# Design review: a nanobody against a DUF6527 family protein

The target was a DUF6527 family protein from Burkholderiaceae, possibly a single domain of it. Its site combined strands and loops bearing basic, aromatic and aliphatic side chains.

Target sequence: MRWPAWILSLLEKLLPARKLEVVEGETLPEKLPRRNLVLLQDSGENWSVGMRCPCGCGQPIELALIPEARPKWRLHVEHSRAPTLSPSIWRKEGCRSHFFLRHGRVEWVRPTDAQR

Starting nanobody sequence: EVQLVESGGGLVQAGGSLRLSCAASGFTFSEAEMDWYRQAPGKQRVVVASIDKDGDPDYSNSVKGRFTISRDNAKNTVYLQMNSLKPEDTAVYYCAATDYDVSRPPAKTYWGQGTQVTVSS

Structure prediction before any mutation:
Amino acid sequence: MRWPAWILSLLEKLLPARKLEVVEGETLPEKLPRRNLVLLQDSGENWSVGMRCPCGCGQPIELALIPEARPKWRLHVEHSRAPTLSPSIWRKEGCRSHFFLRHGRVEWVRPTDAQR
Amino acid sequence: EVQLVESGGGLVQAGGSLRLSCAASGFTFSEAEMDWYRQAPGKQRVVVASIDKDGDPDYSNSVKGRFTISRDNAKNTVYLQMNSLKPEDTAVYYCAATDYDVSRPPAKTYWGQGTQVTVSS
């Protein structure tokens, strides 16, 4: 179930920044952490990143990082293990969440800006 | 319906320049990844340049420093400026668009018809 916007904003202020957890394998874990992201690595290569949708609906999101994927995302991890993903993440169906992940924190895109 | 129409190809001498354009319609251009691919005779189609919805480009090593991808969201158009052209750049160049929607993997990629670029020595 999607949380109201004011709760989502409050959670970003009160909770610590998300961190990146690395997993070796060919597929993401079936259960993703509630808050942290999982980086799937295989033989030292970054394959994808998994996360639960931060809106409260809990739906899994998988973002491809490999150069052959279309579309692909870029992952940057600071020394604090706080991830940044580019570009924004958008679910056009279901909860319709649209957000940036920057330095482990979610920055929500307003529906007007996303729907232009 | 999605349409991608490339233009700007042609015959050019080695060392010369061309600017390719790709006019897009039928989807939300500002929310798509735009790519330029090329396919030389007898070879696989390969990506040479990509630009994300925020305007951040990425290039293959073979064209880095010589080609520049850009996008104009107001005109629904992506460009490929090709400088210092070499005979090895001879290929059909394709515009491609992929939606960033994460609701339904795998994402669908749309293709243009292609434009021929021929670089003579």
């Amino acid at each position: 179930m999607r949380w109201p916007a004011w709760i989502l904003s409050l959670l970003e202020k009160l909770l610590p920044a998300r961190k990146l957890e690395v997993v070796e394998g060919e597929t993401l874990p079936e259960k993703l952490p509630r808050r942290n992201l999982v980086l799937l690595q295989d033989s030292g290569e970054n394959w994808s990143v998994g996360m639960r949708c931060p809106c409260g609906c809990g739906q899994p999101i998988e973002l491809a990082l490999i150069p052959e994927a279309r579309p692909k995302w870029r992952l940057h991890v600071e020394h604090s293990r706080a991830p940044t993903l580019s570009p924004s993440i958008w679910r056009k169906e279901g909860c319709r969440s649209h957000f940036f992940l920057r330095h482990g924190r979610v920055e929500w895109v307003r529906p007007t800006d996303a729907q232009r | 319906e999605v349409q991608l129409v490339e233009s700007g190809g042609g015959l050019v001498q080695a060392g010369g320049s061309l600017r390719l354009s790709c006019a897009a319609s039928g989807f939300t251009f500002s929310e798509a990844e735009m790519d330029w691919y090329r396919q030389a005779p007898g070879k696989q189609r390969v990506v040479v340049a990509s630009i994300d919805k925020d305007g951040d480009p990425d290039y293959s090593n073979s064209v880095k420093g010589r080609f520049t991808i850009s996008r104009d969201n107001a005109k629904n158009t992506v460009y490929l400026q090709m400088n210092s052209l070499k005979p090895e750049d001879t290929a059909v160049y394709y515009c491609a668009a992929t939606d960033y929607d994460v609701s339904r993997p795998p994402a669908k990629t749309y293709w243009g018809q292609g434009t021929q670029v021929t670089v003579s020595s």

All structures were modeled, so every effect on binding is a prediction, not a measurement. Numbering runs sequentially along each chain rather than following an antibody scheme.

The site centered on two target stretches, R70 to R74 and P87 to E93. At the start, the binder's E33, D35, D52 and D58 formed salt bridges with the basic residues of the first stretch, while CDR3 touched both. Each variant was made from the incumbent, the best design so far, and compared with it.

## 1. S103→G

Replacing S103 in CDR3 with glycine was predicted to diminish binding sharply. The serine had rested against target E93 and hydrogen-bonded to the backbone of K92 and E93. Glycine removes the hydroxyl and loosens the loop, either of which could have mattered, but the variant could not be placed reliably on the target. The starting design remained the incumbent.

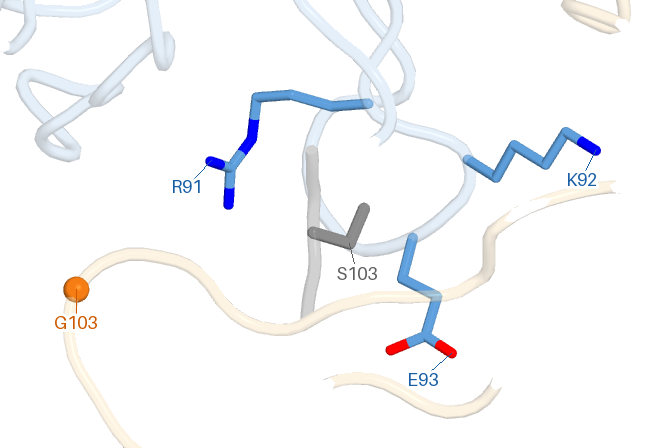
S103→G is overlaid on the earlier pose, with the old side chain gray, the new residue orange and target R91, K92 and E93 blue. Here and below, any dashes link polar atoms that lie close in one sampled model; the text follows the consensus of the predictions, so the two can differ.

## 2. E33→Q

With E33→Q in CDR1, the variant scored above the starting design and became the incumbent. Glutamine kept the contact with target P71 and the hydrogen bond to the K72 backbone, but gave up the salt bridge to R70. Binder D52 also lost its packing against target P87. These losses did not explain the gain, although the charge may have been dispensable because binder D35 already paired with R70.

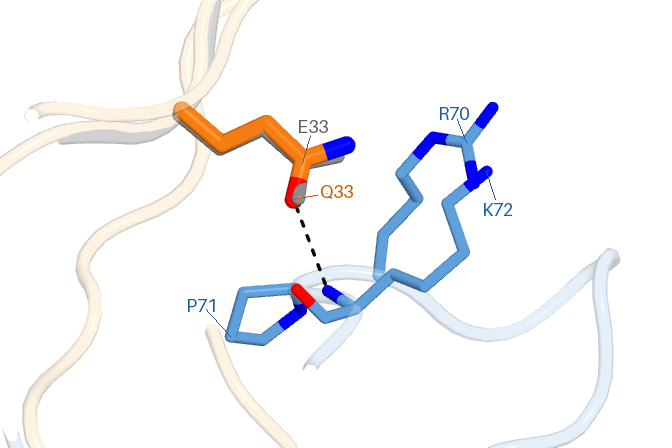
E33→Q is shown beside target R70, P71 and K72.

## 3. D35→E, D54→F and S103→Y

This variant, with one replacement in each CDR, scored far below the incumbent. Binder D35 had formed a salt bridge with target R70, D54 had grazed target P87 and F100, and S103 had bonded to the backbone of target E93. All three side chains grew, so crowding was plausible, but no dependable pose emerged to show where.

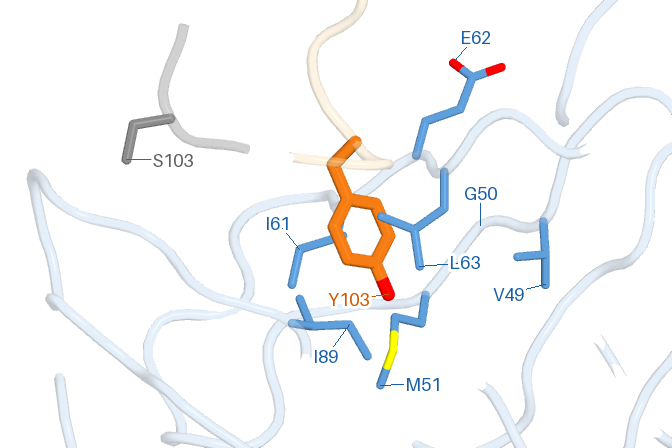
S103→Y is superimposed on the earlier pose, with target residues including I61, E62, L63 and I89.

## 4. Q33→M, D58→Y and V102→D

Together, these replacements were expected to reduce affinity greatly. In the incumbent, Q33 bonded to the backbone of target K72, and D58 in CDR2 paired with that lysine's charge. V102 in CDR3 lay against target W73 and R91. The variant's placement was uncertain. Removing a salt bridge and putting a carboxylate beside a tryptophan were both possible costs.

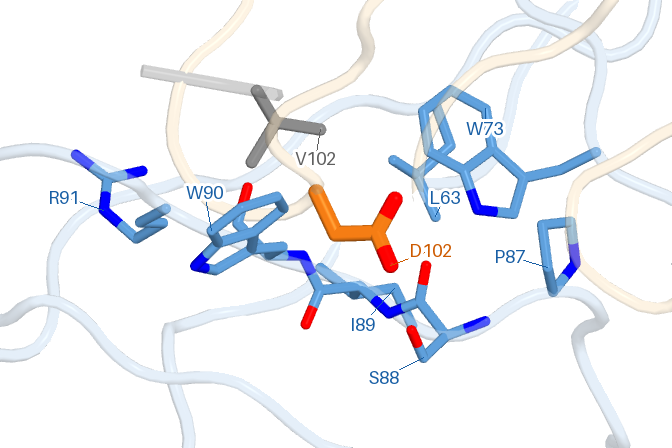
V102→D is laid onto the earlier pose near target W73, I89, W90 and R91.

## 5. D101→I

On its own, D101→I in CDR3 scored far below the incumbent. Aspartate had packed against target K92 and hydrogen-bonded to its backbone. An isoleucine side chain cannot make such a bond, which suggested that this polar contact helped seat the loop. Modeling gave no trustworthy arrangement in which to check that idea.

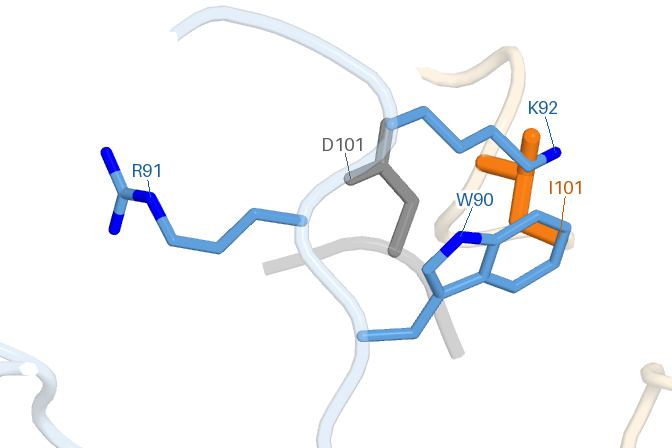
D101→I is overlaid on the earlier pose beside target W90, R91 and K92.

## 6. P57→N, D99→Q and Y100→L

Combining P57→N in CDR2 with D99→Q and Y100→L in CDR3 was predicted to diminish binding. N57 only brushed target R74, where proline had made no steady contact. Q99 traded a salt bridge with target K92 for glancing contacts, while L100 still met target P71, W73 and P87.

CDR2 also adjusted, with D52 replacing K53 against target P87 and D54 reaching target S88 and F100. The lost charge pair or the missing aromatic ring may have outweighed the new contacts.

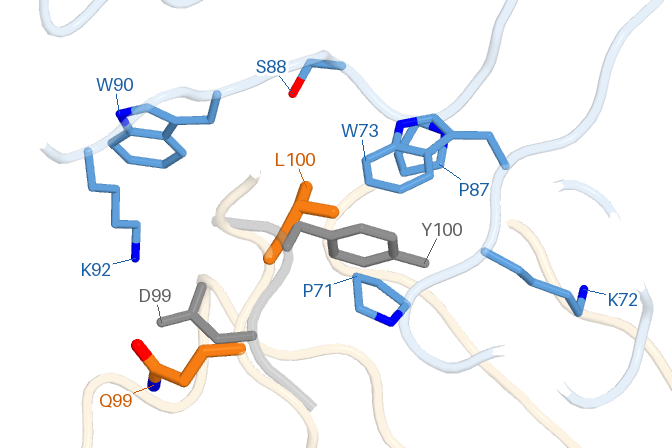
Y100→L and D99→Q are shown with target P71, W73, P87 and K92.

## 7. E31→F, Y100→R and V102→E

A large reduction in affinity was expected from E31→F in CDR1 together with Y100→R and V102→E in CDR3. F31 kept the contact with target W90 and added K92. R100 retained only target P71, losing W73 and P87. E102 reached target I61, L63 and I89 and made a backbone hydrogen bond with E62.

The binder shifted, and hydrogen bonds from its S50 to target R70 and from its S103 to target E93 disappeared. Placing charges among hydrophobic side chains probably cost more than the added contacts returned, though no replacement was tested alone.

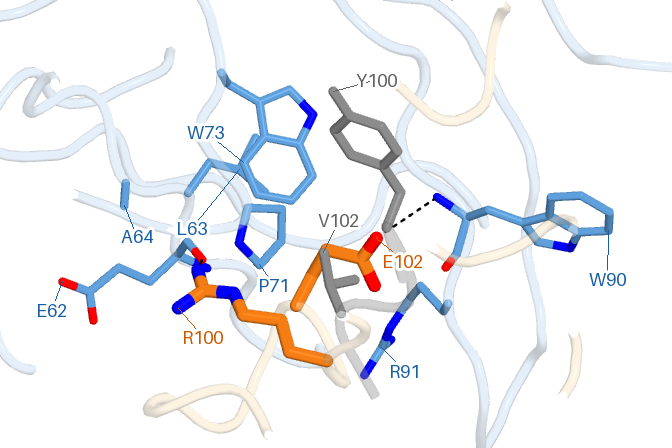
V102→E and Y100→R appear with target E62, L63, P71, W73 and W90.

## 8. D58→Q, Y100→L and A107→V

These replacements in CDR2 and CDR3 left the variant scoring far below the incumbent. D58→Q removed the charge that had paired with target K72. The other two reshaped side chains that had both rested on target P71, perhaps spoiling the fit around that proline. Without a reliable pose, the cause stayed open.

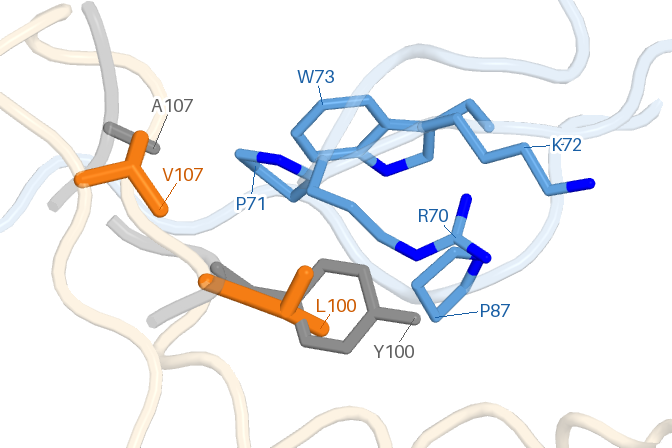
Y100→L and A107→V are shown with target R70, P71, K72, W73 and P87.

## 9. V102→Y

Tyrosine at CDR3 position 102 was predicted to diminish binding severely. It reached target I61, I89 and W90 and still touched R91, but lost valine's contact with W73 and the backbone-to-backbone hydrogen bond with W90. Binder R104 also stopped packing against target E93. The ring appeared too large to fit without displacing the loop's main chain.

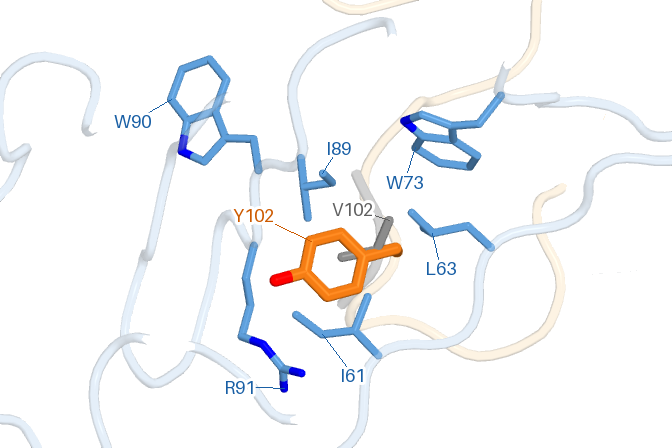
V102→Y is shown among target I61, W73, I89, W90 and R91.

## 10. Y100→N

The Y100→N variant scored below the incumbent. Asparagine made a hydrogen bond to the backbone of target S88 but abandoned tyrosine's packing against P71, W73 and P87. Extra contacts from binder D52, D54 and V102 did not make up the difference. This cluster of target rings seemed to prefer a broad aromatic face to a small polar group.

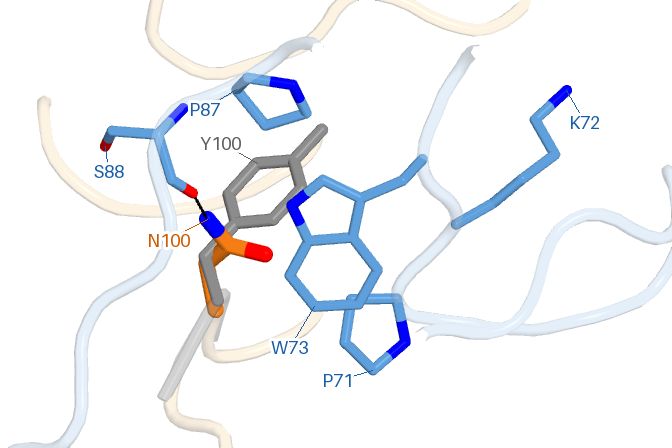
Y100→N appears beside target P71, W73, P87 and S88.

## 11. V102→I

V102→I in CDR3 was expected to enhance affinity, and it joined Q33 in the incumbent. Isoleucine preserved the packing against target W73 and R91 and the backbone bond with W90, while extending to I61. One extra carbon apparently filled hydrophobic space without the disruption seen with tyrosine.

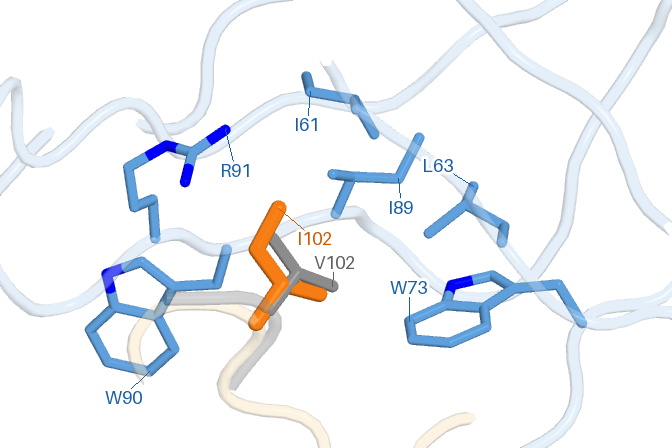
V102→I is shown among target I61, W73, I89, W90 and R91.

## 12. D52→I

Changing D52 in CDR2 to isoleucine was predicted to diminish binding. In the incumbent, the aspartate formed a salt bridge with target R74 and lay against P87. Isoleucine made neither contact and met target S86 instead, probably a poor exchange for a complementary charge.

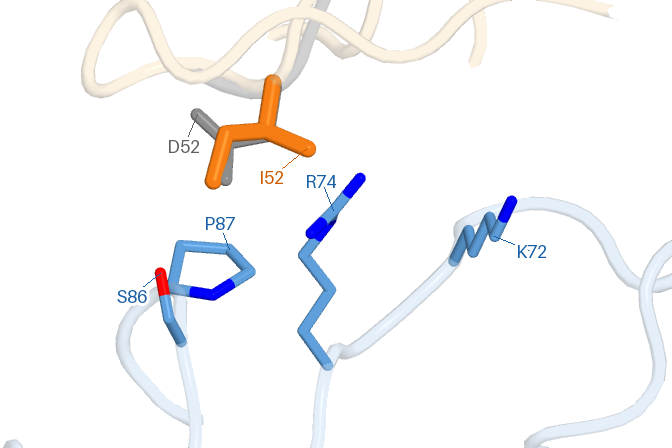
D52→I appears with target K72, R74, S86 and P87.

## 13. Q33→E

The reversion Q33→E scored about level with the incumbent, which kept its glutamine. Glutamate regained the salt bridge with target R70 and contact with P71, and held the bond to the K72 backbone. Meanwhile binder D35, R104 and A107 lost packing against target R70, E93 and P71, respectively. These changes may have canceled out, and glutamine's earlier advantage seemed to depend on context.

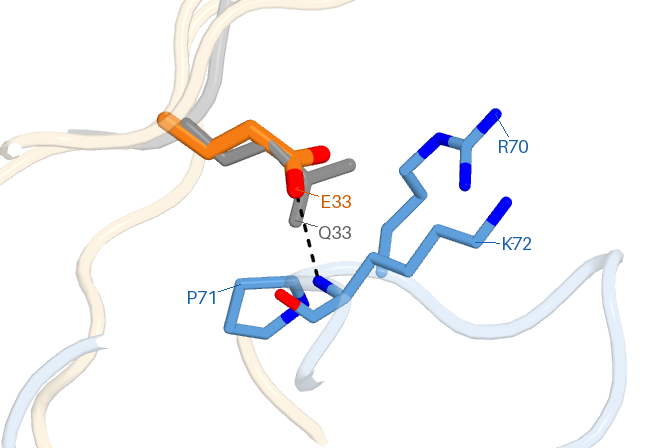
Q33→E is shown beside target R70, P71 and K72.

## 14. S103→W

Tryptophan in place of S103 was expected to reduce affinity greatly. It lay against target R91, E93 and G94 but lacked serine's hydrogen bonds to the K92 and E93 backbone. The disturbance spread along CDR3, as D101 and I102 lost their bonds to target K92 and W90. Since glycine had also fared badly, the position appeared to need a side chain both small and able to hydrogen-bond.

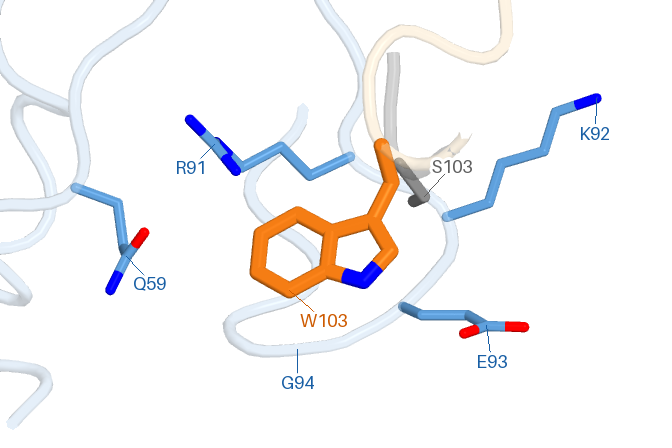
S103→W appears with target R91, K92, E93 and G94.

## 15. S50→F, D52→K and S103→R

With S50→F and D52→K in CDR2 and S103→R in CDR3, the variant scored far below the incumbent. The original residues had made polar contacts with target R70, R74 and the K92–E93 backbone, respectively. No convincing pose was found. Repulsion between the added positive charges and this basic site was a plausible cause, as was the added bulk.

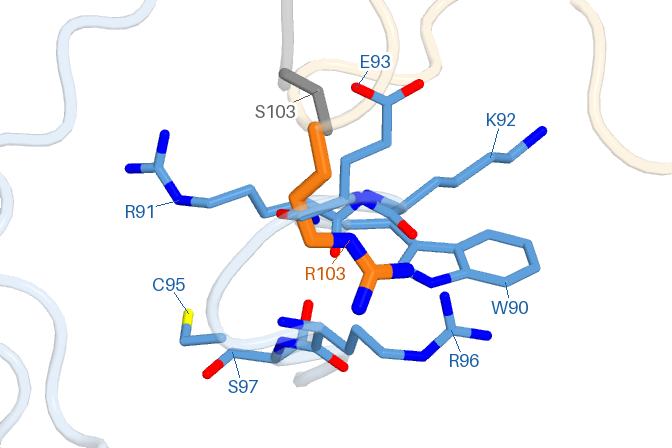
S103→R is superimposed on the earlier pose near target R91, K92, E93 and R96.

## 16. S50→E, D54→E and P105→L

The combination of S50→E and D54→E in CDR2 with P105→L in CDR3 was predicted to boost binding, and all three were carried forward. E50 replaced a hydrogen bond to target R70 with salt bridges to both R70 and K72. E54 kept its contact with target P87, reached F100 and bonded to the S88 backbone. L105 rested on target P71, whereas proline had lacked a steady partner.

Elsewhere, binder I102 gained target I89, while D58 lost its salt bridge to target K72, S103 its bond to target K92, and R104 its packing against target E93. Better charge pairing and wider packing could both have helped, but no single replacement could be credited.

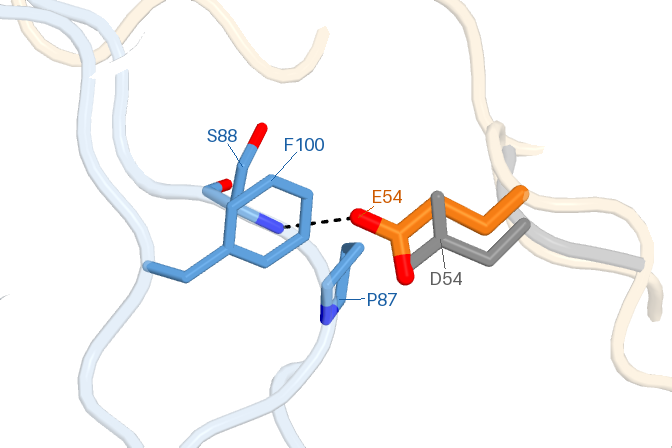
D54→E is shown with target P87, S88 and F100.

## The resulting design

The best design carried E33→Q, S50→E, D54→E, V102→I and P105→L. It scored far above the start, and its interface was predicted with confidence.

Final nanobody sequence: EVQLVESGGGLVQAGGSLRLSCAASGFTFSEAQMDWYRQAPGKQRVVVAEIDKEGDPDYSNSVKGRFTISRDNAKNTVYLQMNSLKPEDTAVYYCAATDYDISRLPAKTYWGQGTQVTVSS

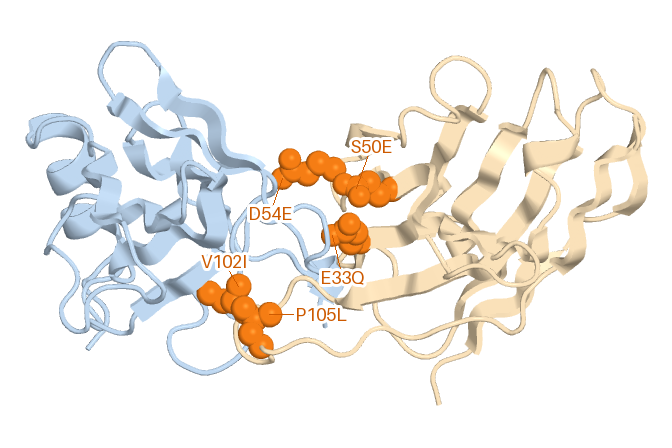
The whole final complex is shown with the target pale blue, the binder pale orange and the side chains that differ from the start as orange spheres.

## What the predictions favored

Opposite the target's R70, K72 and R74, the predictions favored acidic binder residues, supplied by D35, E50 and D52. Binder position 33 accepted either glutamine or glutamate. Around target P87 and S88, binder K53 and E54 provided packing and hydrogen bonds, although the evidence for E54 came only in combination with E50 and L105.

In CDR3, the favored pattern was an aromatic Y100 against target P71, W73 and P87, and a medium-sized aliphatic I102 reaching target I61 while keeping its backbone bond with W90. On either side of that isoleucine, the small polar D101 and S103 held the target backbone at K92 and E93.

The predictions argued most directly against glycine or great bulk at binder position 103, tyrosine at 102, a small polar residue at 100, and isoleucine in place of the aspartates at 52 and 101. Combined replacements also cast doubt on charges at 100 and 102 and on added positive charge facing the basic site. Extra packing was favored where the main charge pairing and the hydrogen bonds anchoring CDR3 largely survived.